The target is CheW from Bacillaceae, a coupling protein of bacterial chemotaxis, and the sequence here may be just one domain of it.

Target sequence: MEKNVVFRMRDEHFGVPIDQVQSIEKVTEFTKVPQAPNYIKGIVELRGEVTTVVDLRHLLDVGQTEHTSEARILIVQVEGLRIGLLVDEAKEVIDIDPNSVEQPPQMVGGVKKEYITGVAKHDDRLLILVHLKKVLDVEQIEEVREAVEA

Its site consists mostly of strands, with a short helix and nearby loops. Nonpolar I18, V21, I24 and V93 lie among charged residues such as K3, E25, R47 and R72. The binder, an 83-residue minibinder, meets them mainly with helices 2 and 4.

Starting binder sequence: SNEDREKIRELANEILKIAEEKGAENVSQEMIDKLALLVYAVEEEELDEVLEEIAEIFEDFPDIYERVIEDLEETKEIMEENQ

This is the structural model for those sequences.
Amino acid sequence: MEKNVVFRMRDEHFGVPIDQVQSIEKVTEFTKVPQAPNYIKGIVELRGEVTTVVDLRHLLDVGQTEHTSEARILIVQVEGLRIGLLVDEAKEVIDIDPNSVEQPPQMVGGVKKEYITGVAKHDDRLLILVHLKKVLDVEQIEEVREAVEA
Amino acid sequence: SNEDREKIRELANEILKIAEEKGAENVSQEMIDKLALLVYAVEEEELDEVLEEIAEIFEDFPDIYERVIEDLEETKEIMEENQ
Repeated sequence: MEKNVVFRMRDEHFGVPIDQVQSIEKVTEFTKVPQAPNYIKGIVELRGEVTTVVDLRHLLDVGQTEHTSEARILIVQVEGLRIGLLVDEAKEVIDIDPNSVEQPPQMVGGVKKEYITGVAKHDDRLLILVHLKKVLDVEQIEEVREAVEA
Repeated sequence: SNEDREKIRELANEILKIAEEKGAENVSQEMIDKLALLVYAVEEEELDEVLEEIAEIFEDFPDIYERVIEDLEETKEIMEENQ
């Protein structure tokens, strides 16, 4: 069994392994970064660390996150870098049996197969497991953070 | 599960080692946040035992235990509806 953090984007539920998640935060004001790619919402300072926040909806080509009070930032570690993922809602943490994970179709929930590690069922719903390393252009995101840091 | 509790124990002992060797102020908030997230993720039936184990591990560093509990409560609030 592997723990996954479950979050919502539009009407679909997604998961990432808890091992990749550092914390879950409320959305605060972003410092905009001029000329950054549109999927980069900005930067925030969390506990003395500058964190670049990206809009996961935009990266997955399923629109942009609506800025409601339900929105959350998932702080993840990918390839040794700390990145904030803006999502529509953070739902829960659940156990996923790795043996129950199935290959995704070419597209599920509007997301291309290449960004998905698999699909699982939870509470009669489809859970789309996200491949963060394939979704995130870590080098581009890090360049934005470095340009801002003094 | 036993795997989940082992991850919690490993991280708690890592935090304890830093506190013992370098002082509690050198335990990063990032480590406290991660421990709190892992504790948040345990099954409800296991939570009391996990909290007792963490309290025992941090017996000599009650300020660290309190930081973990505060972050756990904050995580619970964040995961619930808007405030």

All structures and binding outcomes here come from computation, not measurement. Every mutation is in the binder, and each mutant is built from and compared with the running best.

## Mutant 1: Q29→G

What does Q29→G do in helix 2? It is predicted to boost binding. Glutamine rested against the target's R47, which glycine only grazes, and binder N82 loses a hydrogen bond to target S69. These contacts do not explain the gain, but G29 is carried forward.

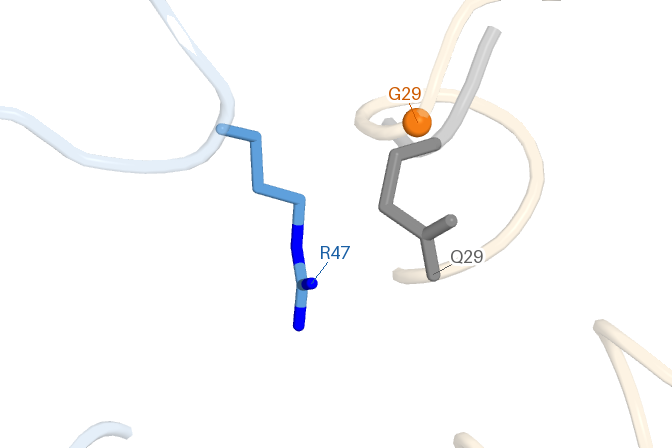
Q29→G beside target R47, with the old side chain gray, the new one orange and target residues blue. Throughout, dashed lines are the polar contacts of just the one model drawn; a bond that most other predictions lack is treated as absent in the text.

## Mutant 2: E30→Q, K34→M, E81→P

How do E30→Q and K34→M in helix 2 fare with E81→P in helix 4? Predicted binding is much weaker. Q30 trades a salt bridge with target R82 for a hydrogen bond to target E49. Methionine cannot make lysine's hydrogen bonds to the target backbone at I18 and V21. Proline gives up a salt bridge with target K26 and may strain the helix. Any of these could contribute.

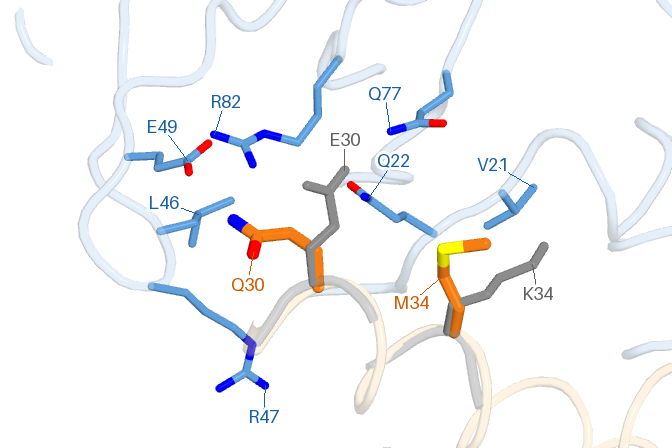
E30→Q and K34→M with target V21, Q22, R47, E49 and R82.

## Mutant 3: D4→N, Q83→R

What follows from D4→N in helix 1 and Q83→R at the C-terminus? The pair is predicted to diminish binding. Neutral N4 still touches the target's K3 but loses the salt bridge. Position 83 moves from target S69 to a hydrogen bond with the backbone of target K91, apparently without making up the difference.

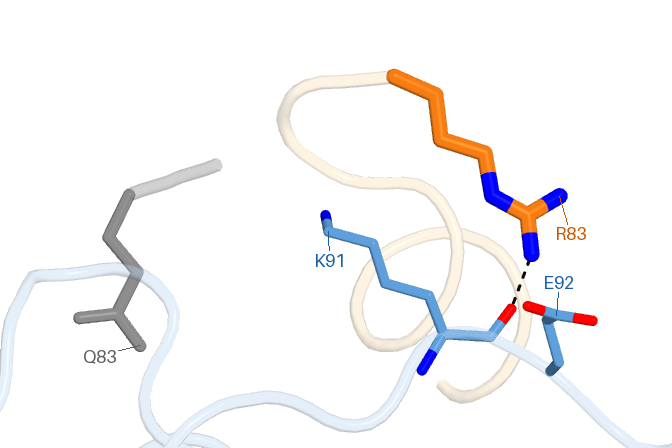
Q83→R near target K91 and E92, with the old binder laid onto the new pose.

## Mutant 4: L38→F, E74→M, M79→F

Now consider L38→F in helix 2, with E74→M and M79→F in helix 4: what changes? They are predicted to destabilize the complex. The phenylalanines reach further, F38 adding target D19 and F79 adding target V93. However, M74 loses glutamate's salt bridge with target R47, and the binder's K7 and E43 lose theirs too. The extra nonpolar contact may not repay those lost charge pairs.

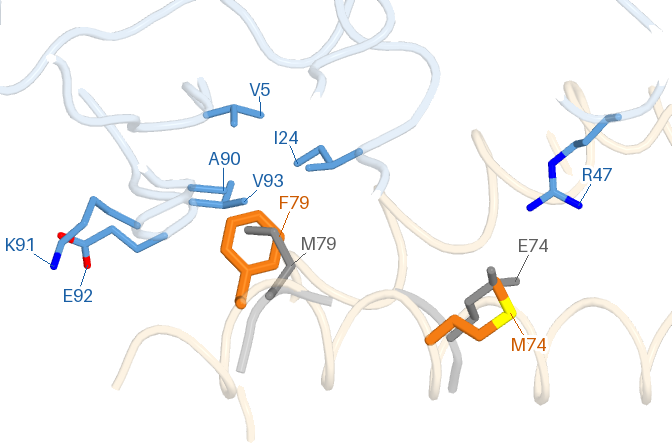
M79→F and E74→M with target I24, R47, A90 and V93.

## Mutant 5: L38→I, Q83→L

Where do L38→I in helix 2 and Q83→L at the chain's end lead? To much weaker predicted binding. I38 keeps leucine's contact with target I18, while position 83 leaves target S69 and merely brushes target K91. Binder E43 loses its salt bridge with target K3. Isoleucine's branching may suit the helix less well, but the contacts hardly explain so large a drop.

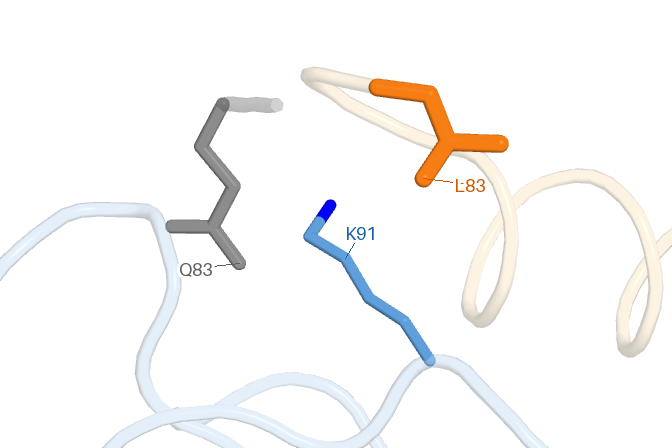
Q83→L near target K91, with the old binder laid onto the new pose.

## Mutant 6: Y40→I, A41→L

What about the helix 2 neighbors Y40→I and A41→L? They are predicted to diminish binding sharply. Both original residues lay against the target's V93, and A41 also touched target K3, hydrogen-bonding to it through its own backbone. The mutant cannot be placed reliably, so its contacts are unknown. Leucine may be too bulky here, or the tyrosine ring may be missed.

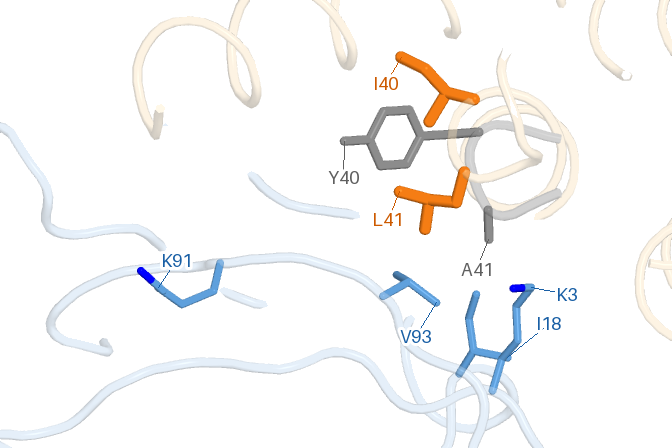
A41→L and Y40→I with target K3, I18, K91 and V93.

## Mutant 7: L37→M

How does L37→M alone affect helix 2's grip? Predicted binding is weaker. Leucine sits against the target's I18 and V21, whereas methionine keeps I18 but exchanges V21 for I24. Both side chains are nonpolar, which suggests that leucine's branched shape fits this patch better than a flexible, straight chain.

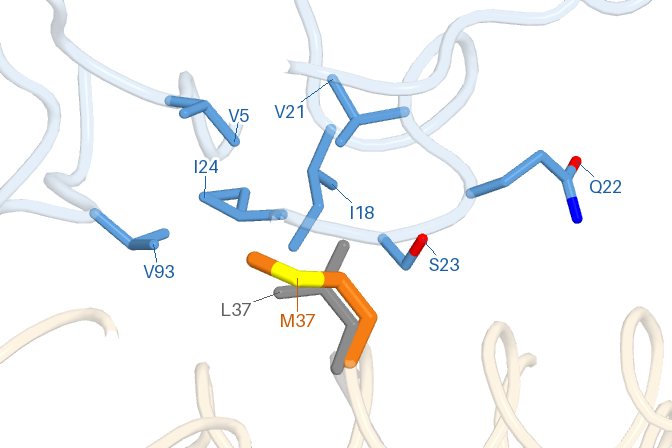
L37→M among target I18, V21, I24 and V93.

## Mutant 8: K34→Q, M79→E

What happens with K34→Q in helix 2 and M79→E in helix 4? They are predicted to destabilize the complex greatly. K34 donated hydrogen bonds to the target backbone, and M79 nestled against target I24, A90, K91 and E92. No dependable pose emerges for the mutant. Shortening the donor could be costly, as could putting a negative charge beside the target's I24 and E92.

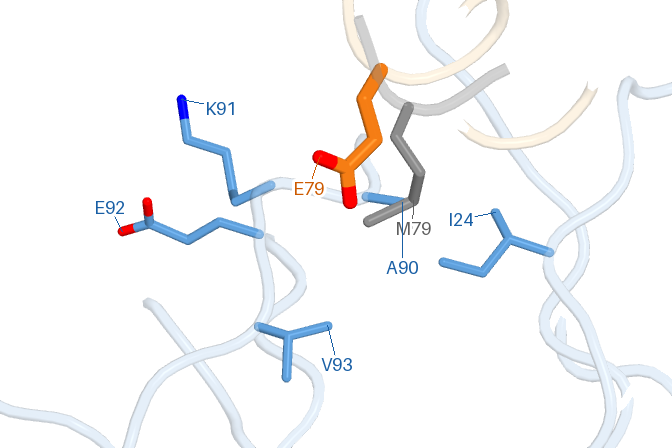
M79→E with target I24, A90, K91 and E92.

## Mutant 9: E30→A, I78→R

How does the complex respond to E30→A in helix 2 and I78→R in helix 4? Predicted binding weakens. Alanine gives up the salt bridge with target R82. Arginine retains isoleucine's contacts with target I24, E25 and K26 and adds a salt bridge to E25, but brings positive charge near target R47. That repulsion or the loss at position 30 may outweigh the new pairing.

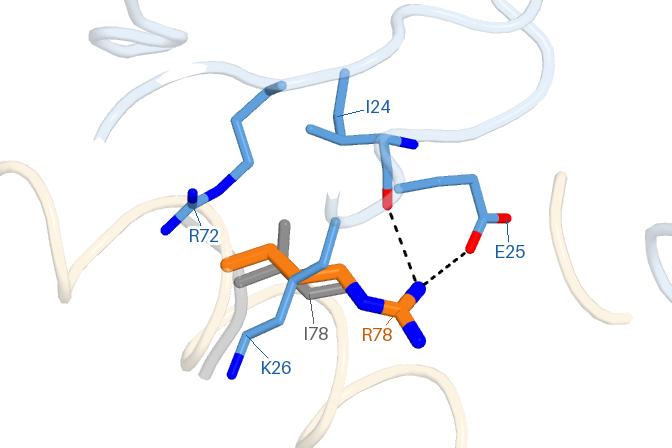
I78→R with target I24, E25, K26 and R72.

## Mutant 10: D33→A, I78→D

And if D33→A in helix 2 accompanies I78→D in helix 4? Predicted binding is essentially unchanged. A33 sheds both a salt bridge with target R47 and an unfavorable approach to target E25. D78 still touches target I24 and forms salt bridges with target K26 and R72, while binder D71 pairs with target R47. Gains and losses may cancel, and the running best still differs from the start only by G29.

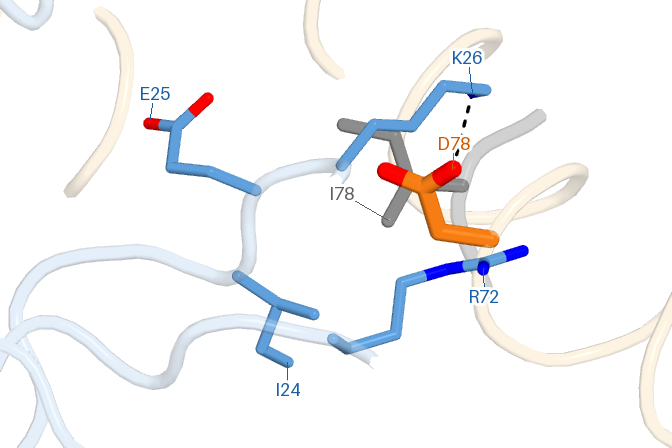
I78→D with target I24, E25, K26 and R72.

## Mutant 11: E43→R, D71→R

What comes of two charge reversals, E43→R in the loop after helix 2 and D71→R in helix 4? They are predicted to stabilize the complex. R43 gives up a salt bridge with target K3 but removes a negative charge near target D95. D71 made little contact, whereas R71 reaches target E25 for a salt bridge, despite lying near target R47. Either change could improve the charge match, and both are carried forward.

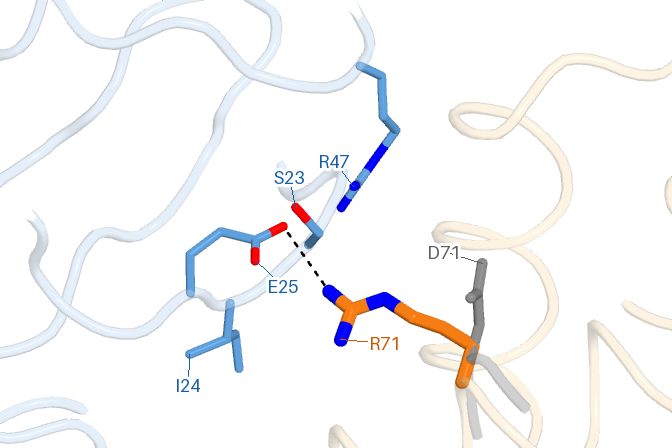
D71→R with target S23, I24, E25 and R47.

## Mutant 12: L37→Q

What does L37→Q do on its own in helix 2? It is predicted to diminish binding greatly. Glutamine keeps contact with the target's I18 but loses V21, and binder D33 slips away from target S23. A polar amide is probably a poor cover for this nonpolar patch.

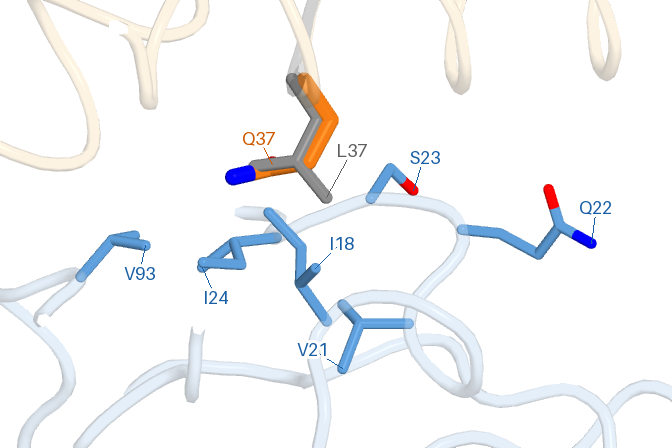
L37→Q among target I18, V21, I24 and V93.

## Mutant 13: E30→I, L37→N

How do E30→I and L37→N fare together in helix 2? Predicted binding is far weaker. I30 removes a negative charge near target E49 and touches target Q77. N37 replaces leucine's nonpolar contact with target V21 by hydrogen bonds to the target backbone at V21 and Q22. Binder K7 loses its salt bridge with target D19. The blame cannot be divided, but the result fits a preference for leucine at 37.

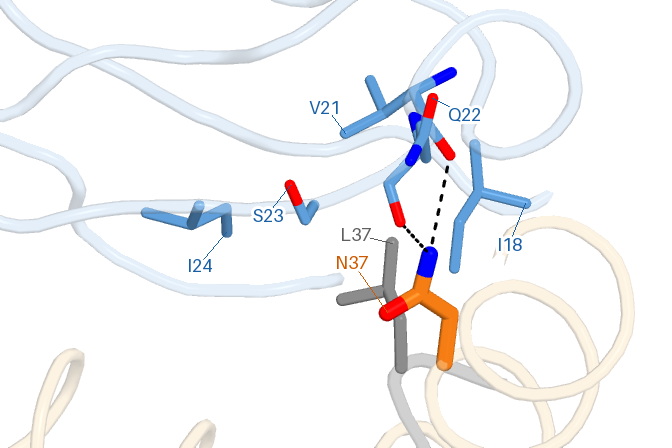
L37→N with target I18, V21, Q22 and I24.

## Mutant 14: G29→Q, L47→E, R71→D

What if two reversions, G29→Q and R71→D, join L47→E in the binder's helix 3? The set is predicted to destabilize the complex severely. Q29 again touches target R47, and D71 pairs with that arginine in place of R71's bridge to target E25. Binder position 47 stays clear of the target either way, so glutamate there might disturb the binder's own fold. Undoing earlier mutations may also contribute.

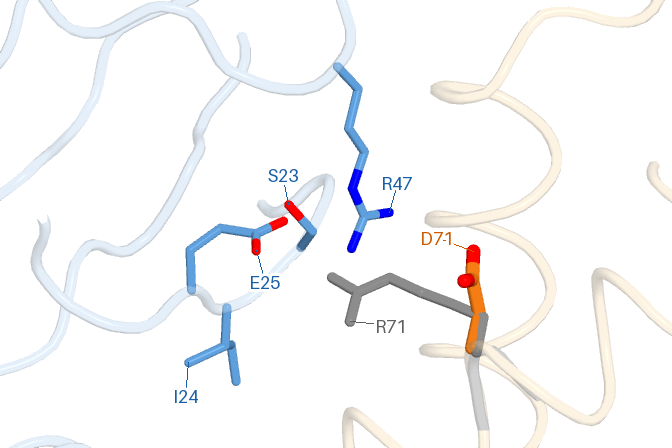
R71→D with target S23, I24, E25 and R47.

## Mutant 15: D4→I, K17→E, I78→E

What results from D4→I and K17→E in helix 1, plus I78→E in helix 4? Predicted binding falls steeply. I4 loses the salt bridge with target K3, and position 17 remains off the interface. E78 gains a salt bridge with target R72 but stops touching target E25, while binder E81 loses its bridge to target K26. Since aspartate at 78 was tolerated in another combination, negative charge there may not be the whole explanation.

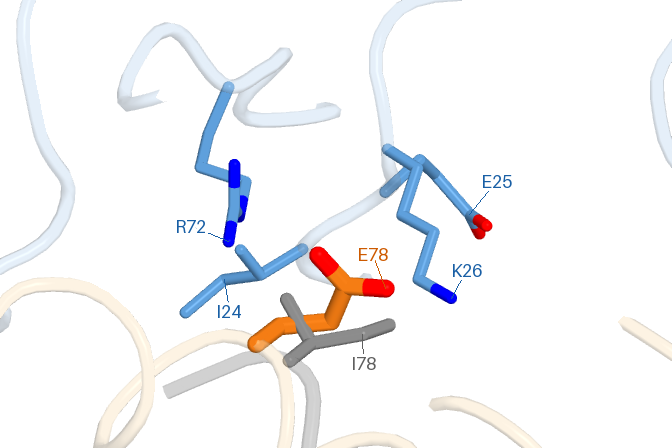
I78→E with target I24, E25, K26 and R72.

## Mutant 16: G29→E, E30→Q, E73→K

What do G29→E and E30→Q in helix 2 do alongside E73→K in helix 4? They are predicted to boost binding. Where glycine made no lasting contact, E29 forms a salt bridge with target R47. Q30 removes the negative charge beside target E49 and hydrogen-bonds to the backbone of target R47. Position 73 stays away from the target. Moving the acid along by one residue plausibly suits the local charges, though no mutation is isolated. All three are kept.

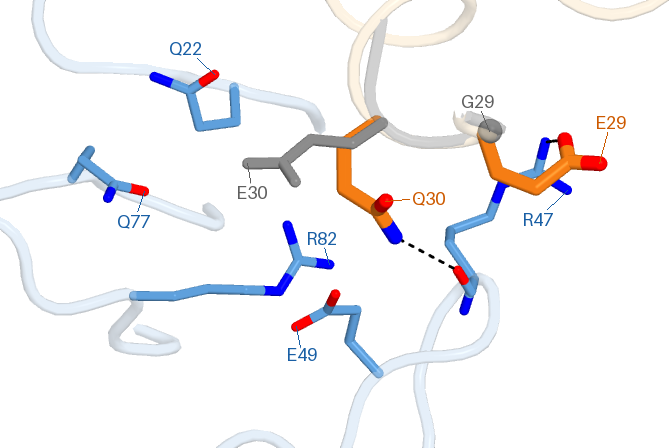
E30→Q and G29→E with target Q22, R47, E49 and R82.

## What the predictions favor

Mutant 16 is the best design overall. It differs from the start by Q29→E, E30→Q, E43→R, D71→R and E73→K, and its predicted binding is much stronger, with a confidently modelled interface.

Final binder sequence: SNEDREKIRELANEILKIAEEKGAENVSEQMIDKLALLVYAVREEELDEVLEEIAEIFEDFPDIYERVIERLKETKEIMEENQ

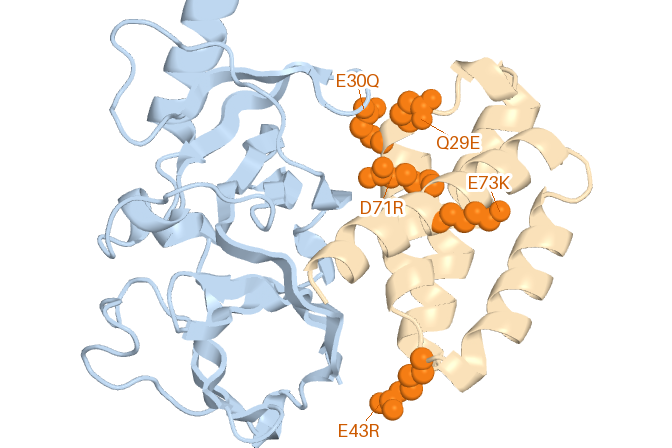
The final complex, with the target pale blue, the binder pale orange and side chains that differ from the start as orange spheres.

The predictions favor a snug nonpolar center. The clearest case is binder L37 against target I18 and V21, where both single substitutions weakened predicted binding. Binder L38, Y40, A41 and M79 supply further contact with target I18, V93 and I24, while K34 donates hydrogen bonds to the target backbone. These appear worth keeping, although they were changed only in combinations. Binder I78 lies against target I24, but aspartate was tolerated there alongside D33→A.

Around that center, the predictions favor matched charges: binder acids at 29, 33 and 74 for target R47, at 4 for target K3, and at 81 for target K26 and R72. Binder K7 and R71 answer target D19 and E25. The best design also avoids acids at 30 and 43, near target E49 and D95. The changes to be wary of are polar residues at 37, extra bulk at 41, charge at 79, and new contacts bought by losing the hydrogen bonds of K34 or the salt bridge of D4.